The nanobody in this run covers a stretch of beta strands, with adjoining helices and loops, on a DUF1653 domain-containing protein from Adhaeribacter. The surface mixes aromatic, aliphatic and charged side chains. All structures and binding effects here are computed predictions, and none is an experimental measurement.

The target: MTLYNFNKGSHQERTILIGQHGTFLADRPGNQYRVCLYHMGEFYAEAYYQVKNNRLELVRGFKNQEFLEPYLDKIILPDIC

The starting nanobody: QVQLQESGGGLVQPGGSLRLSCAASGTIGGGNLLGWYRQAPGKERELVASIDGEDSTNYAESVEGRFTISRDNVKNTLYLQMNSLKPEDTAMYYCRDIIENSWGQGTQVTVSS

Here is the predicted structure of the unmutated complex.
Amino acid sequence: MTLYNFNKGSHQERTILIGQHGTFLADRPGNQYRVCLYHMGEFYAEAYYQVKNNRLELVRGFKNQEFLEPYLDKIILPDIC
Amino acid sequence: QVQLQESGGGLVQPGGSLRLSCAASGTIGGGNLLGWYRQAPGKERELVASIDGEDSTNYAESVEGRFTISRDNVKNTLYLQMNSLKPEDTAMYYCRDIIENSWGQGTQVTVSS
């Protein structure tokens, strides 16, 4: 499964692919969304859920590791006293 | 600090087309996740389409196949091409930088015979 083919898919197709191939890594808040991060093998996917109704609104795939930075801080914060 | 300004709304007949533009005062390339939202009277604001720096697009089911989101990084402009317009597409349309949580002022689209 490649990033290119993932990003060509519809919202429904991307959601199915996350269920079939994705491994949940972390979540974060994101401006009225809960954002869930998945490892997809050669790339990552984010699913954006509206906080107030938990409706999935958008899904995107990416390879750029800069987009992982918000999730690293989340892990560090819970373990520090 | 991205400031957003929409234009291109108006009155159009069913089956017609409009192209909305959203001018940004800052850089919209790279890692930004940009979207068009709409709000019809008495309804909640909903995402219509989004595009990110890797050109990953998302569309609401109600507009898929009819609307196309795009961007021009040279002009710092986000577009929404709306084809085959229906009366239910009547709403105030807003552009948004989803990462920075910045909104434009909105542009009215009215589809009426």

Residues are numbered sequentially along each chain, without an antibody numbering scheme. Every substitution is in the binder, and each design is made from and compared with the incumbent, the best design so far.

What does p.Asp52Glu/p.Ile98Met do? In CDR2, Asp52 forms a salt bridge with target Arg60, while Ile98 in CDR3 rests on target Tyr33 and makes a backbone hydrogen bond to target Asn31. The design ranks far lower and has no reliable pose. Glutamate keeps the charge, so its extra length may matter, though methionine could equally be responsible.

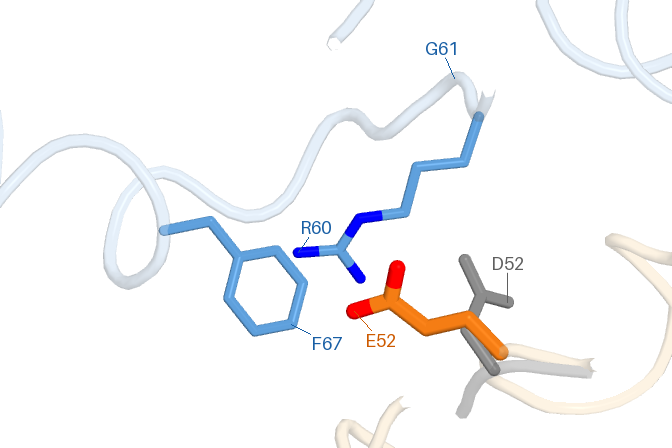
Here p.Asp52Glu is overlaid on the earlier pose near target Arg60 and Phe67, with the old side chain gray, the new one orange and target residues blue. Only one of the repeated predictions is pictured each time, with dashes for its possible hydrogen bonds; a bond that most other predictions lack is treated as absent in the text.

How does p.Asp52Tyr/p.Glu54Thr/p.Ile98His fare? It changes the same two positions plus Glu54, which lies against target Phe62. Predicted binding is greatly reduced, and the binder cannot be placed with confidence. Losing two negative charges, including Arg60's partner, is one possible cause.

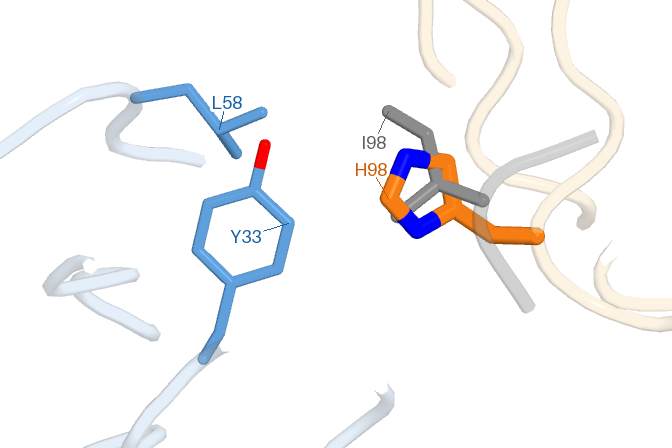
The p.Ile98His substitution is overlaid on the earlier pose beside target Tyr33 and Leu58.

What about p.Gly31Phe/p.Ile98Ser? Gly31 in CDR1 grazes target Arg60 and Phe67, and Ile98 meets target Tyr33 and Asn31. This pair is far inferior by the score, with no dependable pose. The ring may crowd CDR1, or serine may offer Tyr33 too little hydrophobic surface.

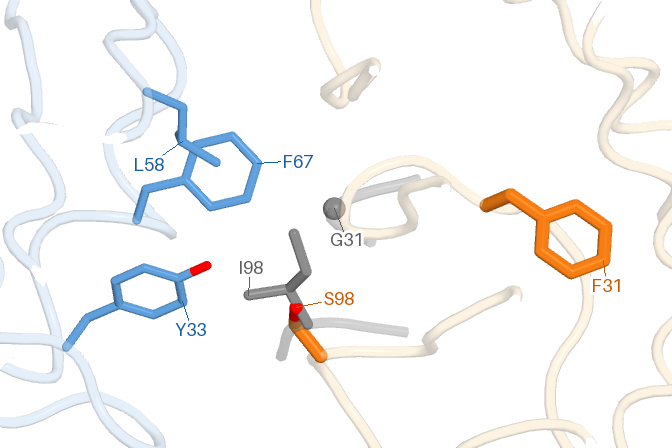
The p.Gly31Phe/p.Ile98Ser pair is overlaid on the earlier pose with target Tyr33, Leu58 and Phe67.

Next, what comes of p.Glu54Asp/p.Asn58Tyr? Glu54 touches target Phe62, while Asn58 in CDR2 lies on target Leu58 and hydrogen-bonds to the backbone of target Val59. The pair is predicted to impair binding severely. The pose is too uncertain to reveal a cause, and the starting design stays.

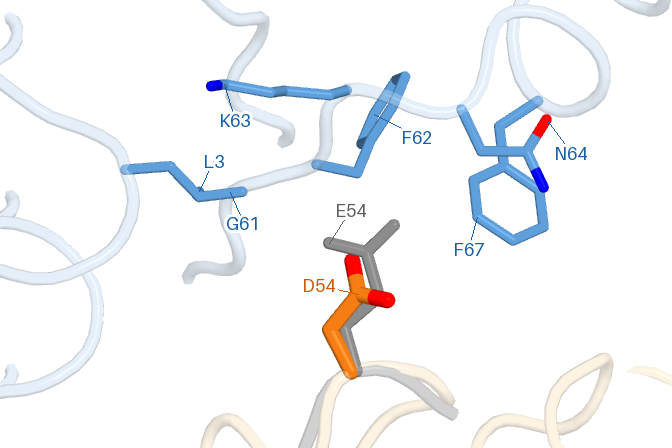
The p.Glu54Asp substitution is overlaid on the earlier pose near target Phe62, Asn64 and Phe67.

How does p.Asn58Phe/p.Asn101Gly compare? Asn58 has those contacts with target Leu58 and Val59, and Asn101 in CDR3 leans on target Asn31. The design ranks far higher and becomes the incumbent. Phe58 spreads across target His11, Arg14, Glu57, Leu58 and Val59, while Gly101 only brushes Asn31. Binder Glu54 leaves target Phe62, and Ile98 leaves target Tyr33. The ring's broad contact plausibly helps, but the glycine may contribute too.

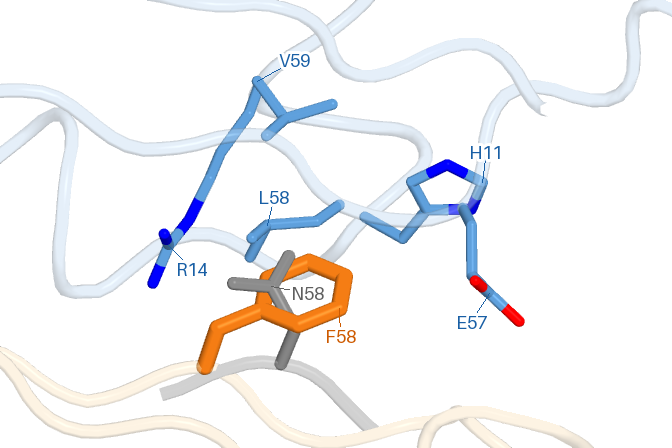
The p.Asn58Phe substitution is shown with target His11, Arg14, Glu57, Leu58 and Val59.

What happens with p.Asp52Met/p.Ile98Lys? Asp52 still pairs with target Arg60, and the Ile98 backbone still bonds to target Asn31. Predicted binding falls sharply, and no convincing pose emerges. Removing an acid and adding a base may both be unwelcome on a face bearing Arg60.

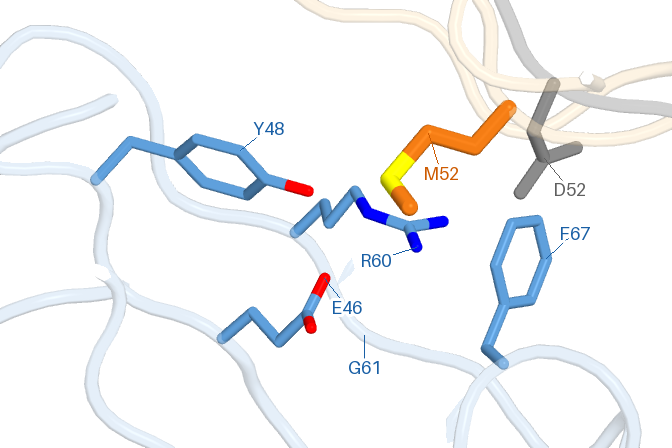
The p.Asp52Met substitution is overlaid on the earlier pose near target Tyr48, Arg60 and Phe67.

And with p.Gly31Tyr/p.Asp52Gln/p.Thr57Trp? Gly31 now skims target Glu66 and Phe67, Asp52 holds target Arg60, and Thr57 in CDR2 makes a backbone hydrogen bond to target Arg14. The design ranks far lower, without a trustworthy pose. Glutamine cannot form the salt bridge, and either large ring might be hard to accommodate.

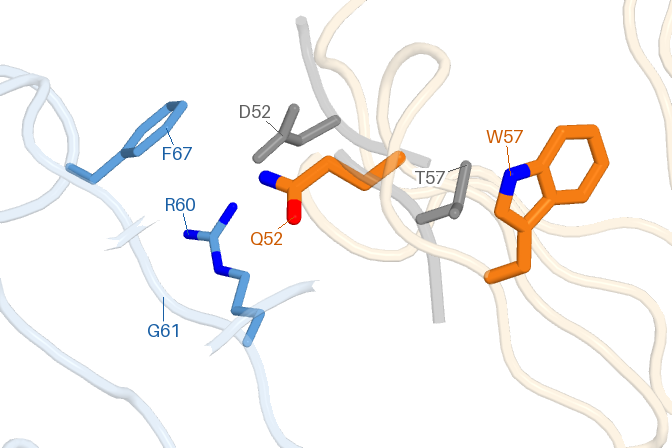
The p.Asp52Gln/p.Thr57Trp substitutions are shown with target Arg60, Gly61 and Phe67.

What is the effect of p.Gly31Val/p.Gly53Ser? Gly31 just reaches target Glu66 and Phe67, and Gly53 in CDR2 has no consistent partner. Predicted binding is greatly improved, and both substitutions are carried forward. Val31 settles against Glu66 and Phe67, while Ser53 lightly touches Phe67. Valine may fill a gap too small for an aromatic ring, and replacing glycines may steady both loops.

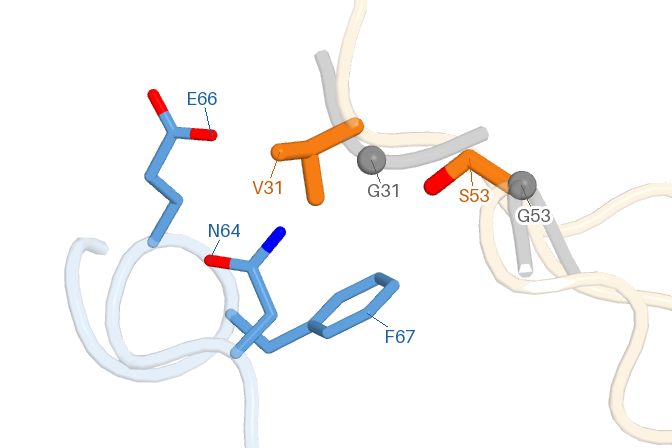
The p.Gly31Val/p.Gly53Ser pair is shown with target Asn64, Glu66 and Phe67.

Where does p.Ser50Arg/p.Phe58Glu land? Ser50 in CDR2 grazes target Leu58, and Phe58 covers the patch around target His11 and Val59. The design is far inferior by the score and adopts a different pose. Arg50 forms a salt bridge with target Glu57 but sits near the similarly charged target Arg55, and Glu58 finds no lasting partner. An acid next to target Glu57 may have disfavored the original arrangement.

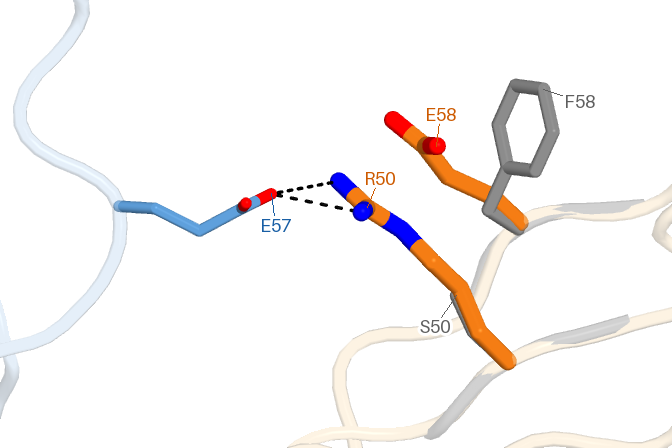
The p.Ser50Arg/p.Phe58Glu pair is shown near target Glu57, with the old binder overlaid on the new pose.

What follows from p.Phe58Gly/p.Arg96Ser? Besides the ring, this removes Arg96 in CDR3, which hydrogen-bonds to target Gln32 and the backbone of target Asn31. Predicted binding is essentially unchanged, and the incumbent stays. Gly58 only brushes target Arg14, Ser96 has no stable contact, and binder Glu44 loses its salt bridge to target Lys52. However, binder Tyr37 gains contacts with target Gln32 and Tyr33, and Ser50 settles on target Leu58. These may compensate, so the ring appears dispensable in this combination.

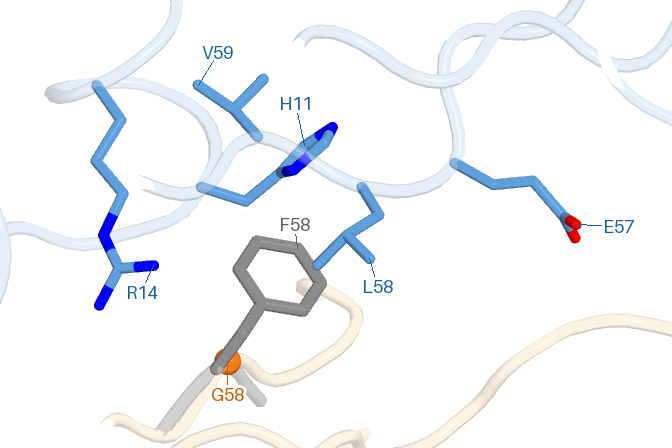
The p.Phe58Gly substitution is shown with target His11, Arg14, Glu57, Leu58 and Val59.

How about p.Ser50Arg/p.Ser56Pro/p.Phe58Tyr? Ser50 is just within reach of target Leu58, Ser56 in CDR2 hydrogen-bonds to target Asn7, and Phe58 occupies its patch by target His11. The design ranks far lower, and its pose is unresolved. Proline removes the serine hydroxyl and restricts the backbone, but Arg50 and Tyr58 are also suspects, each having appeared in an earlier low-ranking design.

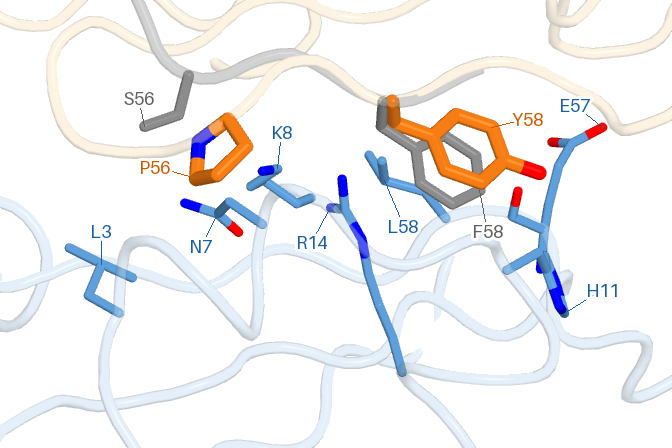
The p.Ser56Pro/p.Phe58Tyr substitutions are overlaid on the earlier pose near target Asn7, His11 and Arg14.

What does p.Ser56Arg/p.Thr57Gln/p.Gly101Ser bring? Ser56 bonds to target Asn7, the Thr57 backbone bonds to target Arg14, and Gly101 skims target Asn31. The combination is predicted to impair binding greatly, and the pose shifts. Arg56 hydrogen-bonds to target His11 and the backbone of target Glu57, but approaches the positive target Arg55. Gln57 grazes Arg55, and Ser101 makes no regular contact. The new bonds apparently cannot make up for the old arrangement.

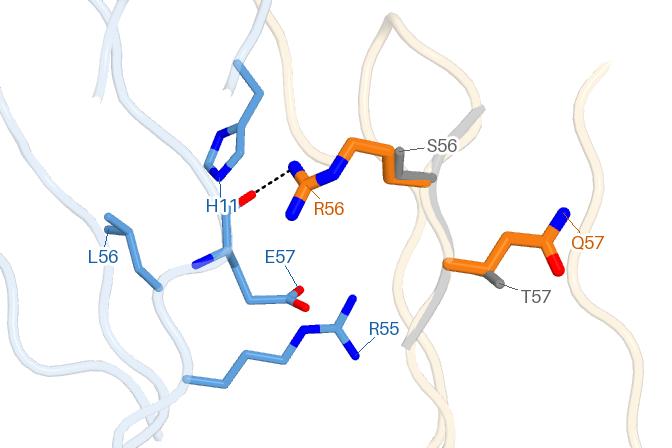
The p.Ser56Arg/p.Thr57Gln substitutions are shown near target His11, Arg55 and Glu57, with the old binder overlaid on the new pose.

How does p.Ile28Leu/p.Phe58His/p.Ile99Phe perform? Ile28 in CDR1 has no consistent contact, Phe58 lies across its patch, and Ile99 in CDR3 makes a backbone hydrogen bond to target Asn31. The design is superior by the score and takes over as incumbent. His58 stays against target His11, Leu58 and Val59 while adding hydrogen bonds to His11 and the Val59 backbone. Phe99 keeps the Asn31 bond and reaches target Phe67, while Leu28 remains unengaged. Binder Glu54 also meets Phe67, and binder Glu61 bonds to the backbone of target Gln12. A polar ring and an added aromatic contact could both help.

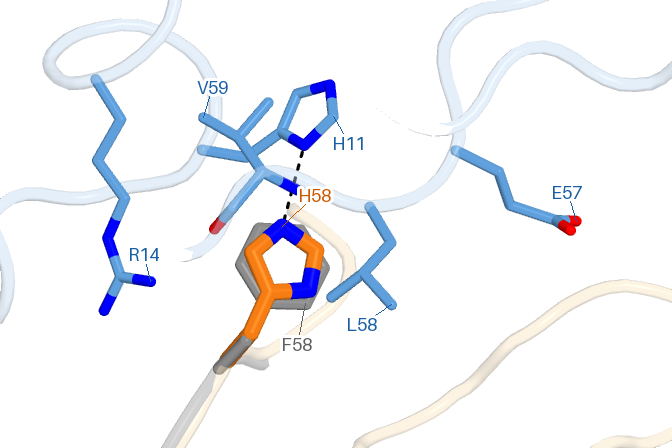
The p.Phe58His substitution is shown with target His11, Arg14, Glu57, Leu58 and Val59.

What results from p.Ser53Tyr/p.Thr57Val? Ser53 lightly touches target Phe67, and Thr57 bonds to target Arg14 through its backbone. Predicted binding is much reduced, with no credible pose. Valine resembles threonine in shape and could keep a backbone bond, so tyrosine's bulk seems the likelier problem, though neither is tested alone.

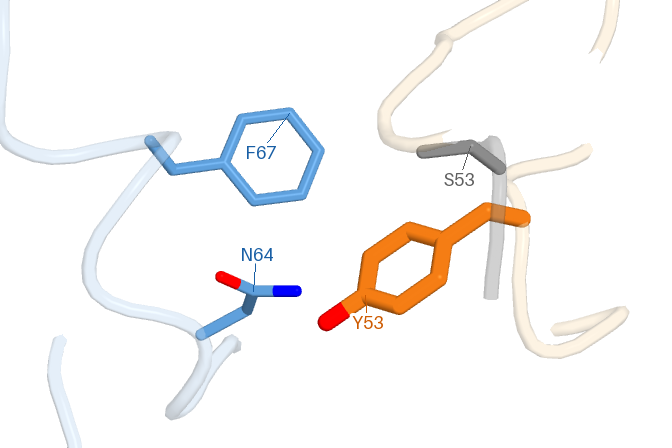
The p.Ser53Tyr substitution is shown with target Asn64 and Phe67.

Where does p.Asp55Gly/p.His58Asn/p.Glu100Gly rank? Asp55 in CDR2 has no regular partner, His58 bonds to target His11 and Val59, and Glu100 in CDR3 grazes target Asn31. It ranks lower. Asn58 retains only the contact with target Leu58, and binder Glu61 loses its bond to target Gln12. The glycines leave their positions' contacts much as before, so losing histidine's interactions is a reasonable explanation, alongside looser loops.

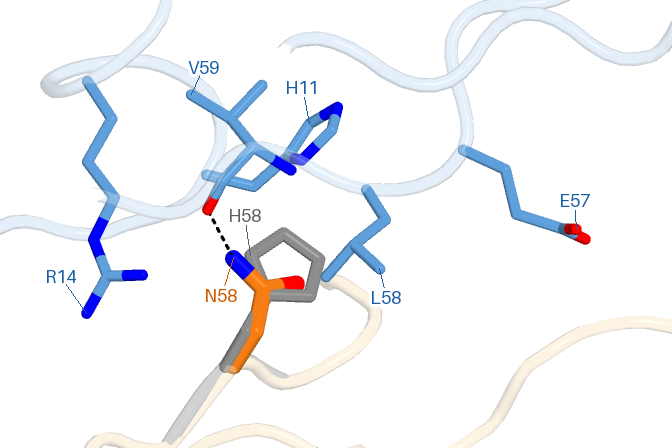
The p.His58Asn substitution is shown with target His11, Arg14, Glu57, Leu58 and Val59.

What do we get from p.Ser53Ala/p.Phe99Leu? Ser53 brushes target Phe67, while Phe99 rests against it and bonds to target Asn31. The design is far inferior by the score. Leu99 preserves the backbone bond, but Ala53, Leu99 and binder Glu54 all lose touch with Phe67. Leaving that ring less covered probably accounts for part of the drop.

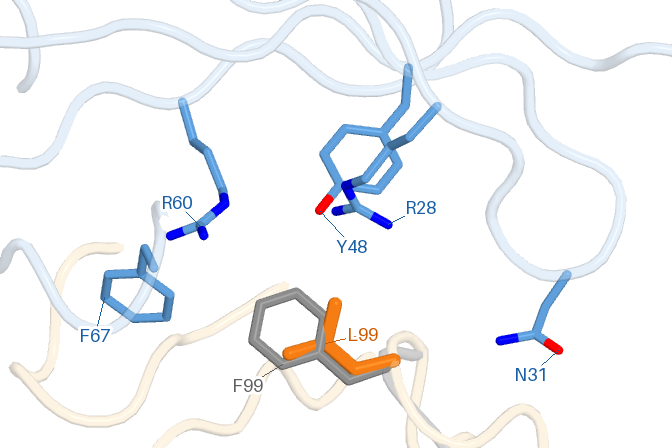
The p.Phe99Leu substitution is shown with target Asn31, Arg60 and Phe67.

How does p.Tyr59Trp/p.Phe99Ser turn out? Tyr59 in CDR2 skims target His11, and Phe99 contacts target Phe67 and Asn31. Predicted binding is reduced. Trp59 lies on target Gly9 and Ser10, while binder Glu64 loses contact with Ser10. Ser99 keeps the Asn31 bond but misses Phe67. The decline is milder than with Leu99, perhaps because Ser53 remains or tryptophan compensates.

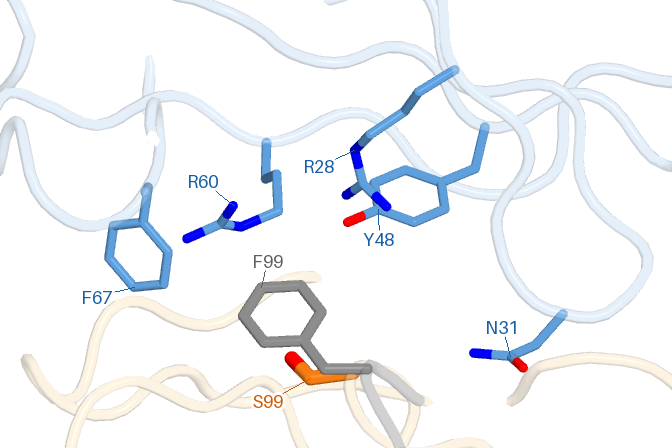
The p.Phe99Ser substitution is shown with target Asn31, Arg60 and Phe67.

What happens when p.Ser53Gly/p.Phe99Ile restores two starting residues? Ser53 and Phe99 both touch target Phe67, the serine only lightly. The design ranks far lower. Ile99 keeps the backbone bond to target Asn31, but neither new residue holds Phe67, and binder Glu54 loses both Phe67 and target Asn64. Serine may help position its neighbor Glu54, since replacing it with alanine also coincides with Glu54 leaving Phe67.

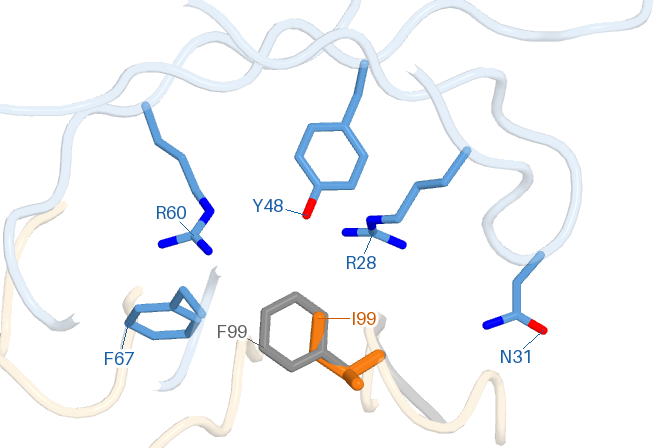
The p.Phe99Ile substitution is shown with target Asn31, Arg60 and Phe67.

The best design overall carries p.Ile28Leu/p.Gly31Val/p.Gly53Ser/p.Asn58His/p.Ile99Phe/p.Asn101Gly. It ranks far higher than the start, and its predicted interface is confident.

Its sequence: QVQLQESGGGLVQPGGSLRLSCAASGTLGGVNLLGWYRQAPGKERELVASIDSEDSTHYAESVEGRFTISRDNVKNTLYLQMNSLKPEDTAMYYCRDIFEGSWGQGTQVTVSS

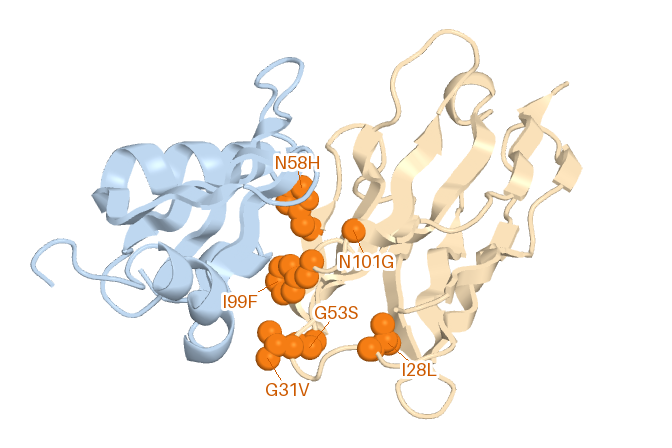
The whole final complex is shown with the target pale blue, the binder pale orange and side chains that differ from the start as orange spheres.

The predictions favor a binder that surrounds target Phe67, using a compact hydrophobic side chain at binder position 31 and an aromatic one at 99, together with Glu54 and a small serine at 53. They also favor Asp52 opposite target Arg60, and at binder position 58 a histidine that can both pack and hydrogen-bond around target His11 and Val59, although glycine is tolerated there in one earlier combination.

Around these, binder Ser56 and Thr57 hydrogen-bond to target Asn7 and Arg14, and the backbones of Ile98 and Phe99 hold target Asn31. The framework contributes too, with Tyr37 on target Tyr33, Glu44 paired with target Lys52, and Leu47 on target Glu57 and Leu58.

The predictions disfavor replacing binder Asp52, Thr57, Ile98 or Phe99, placing large rings at 31 or 53, and introducing arginine at 50 or 56. Because every design changes several residues at once, these preferences are inferences from combinations.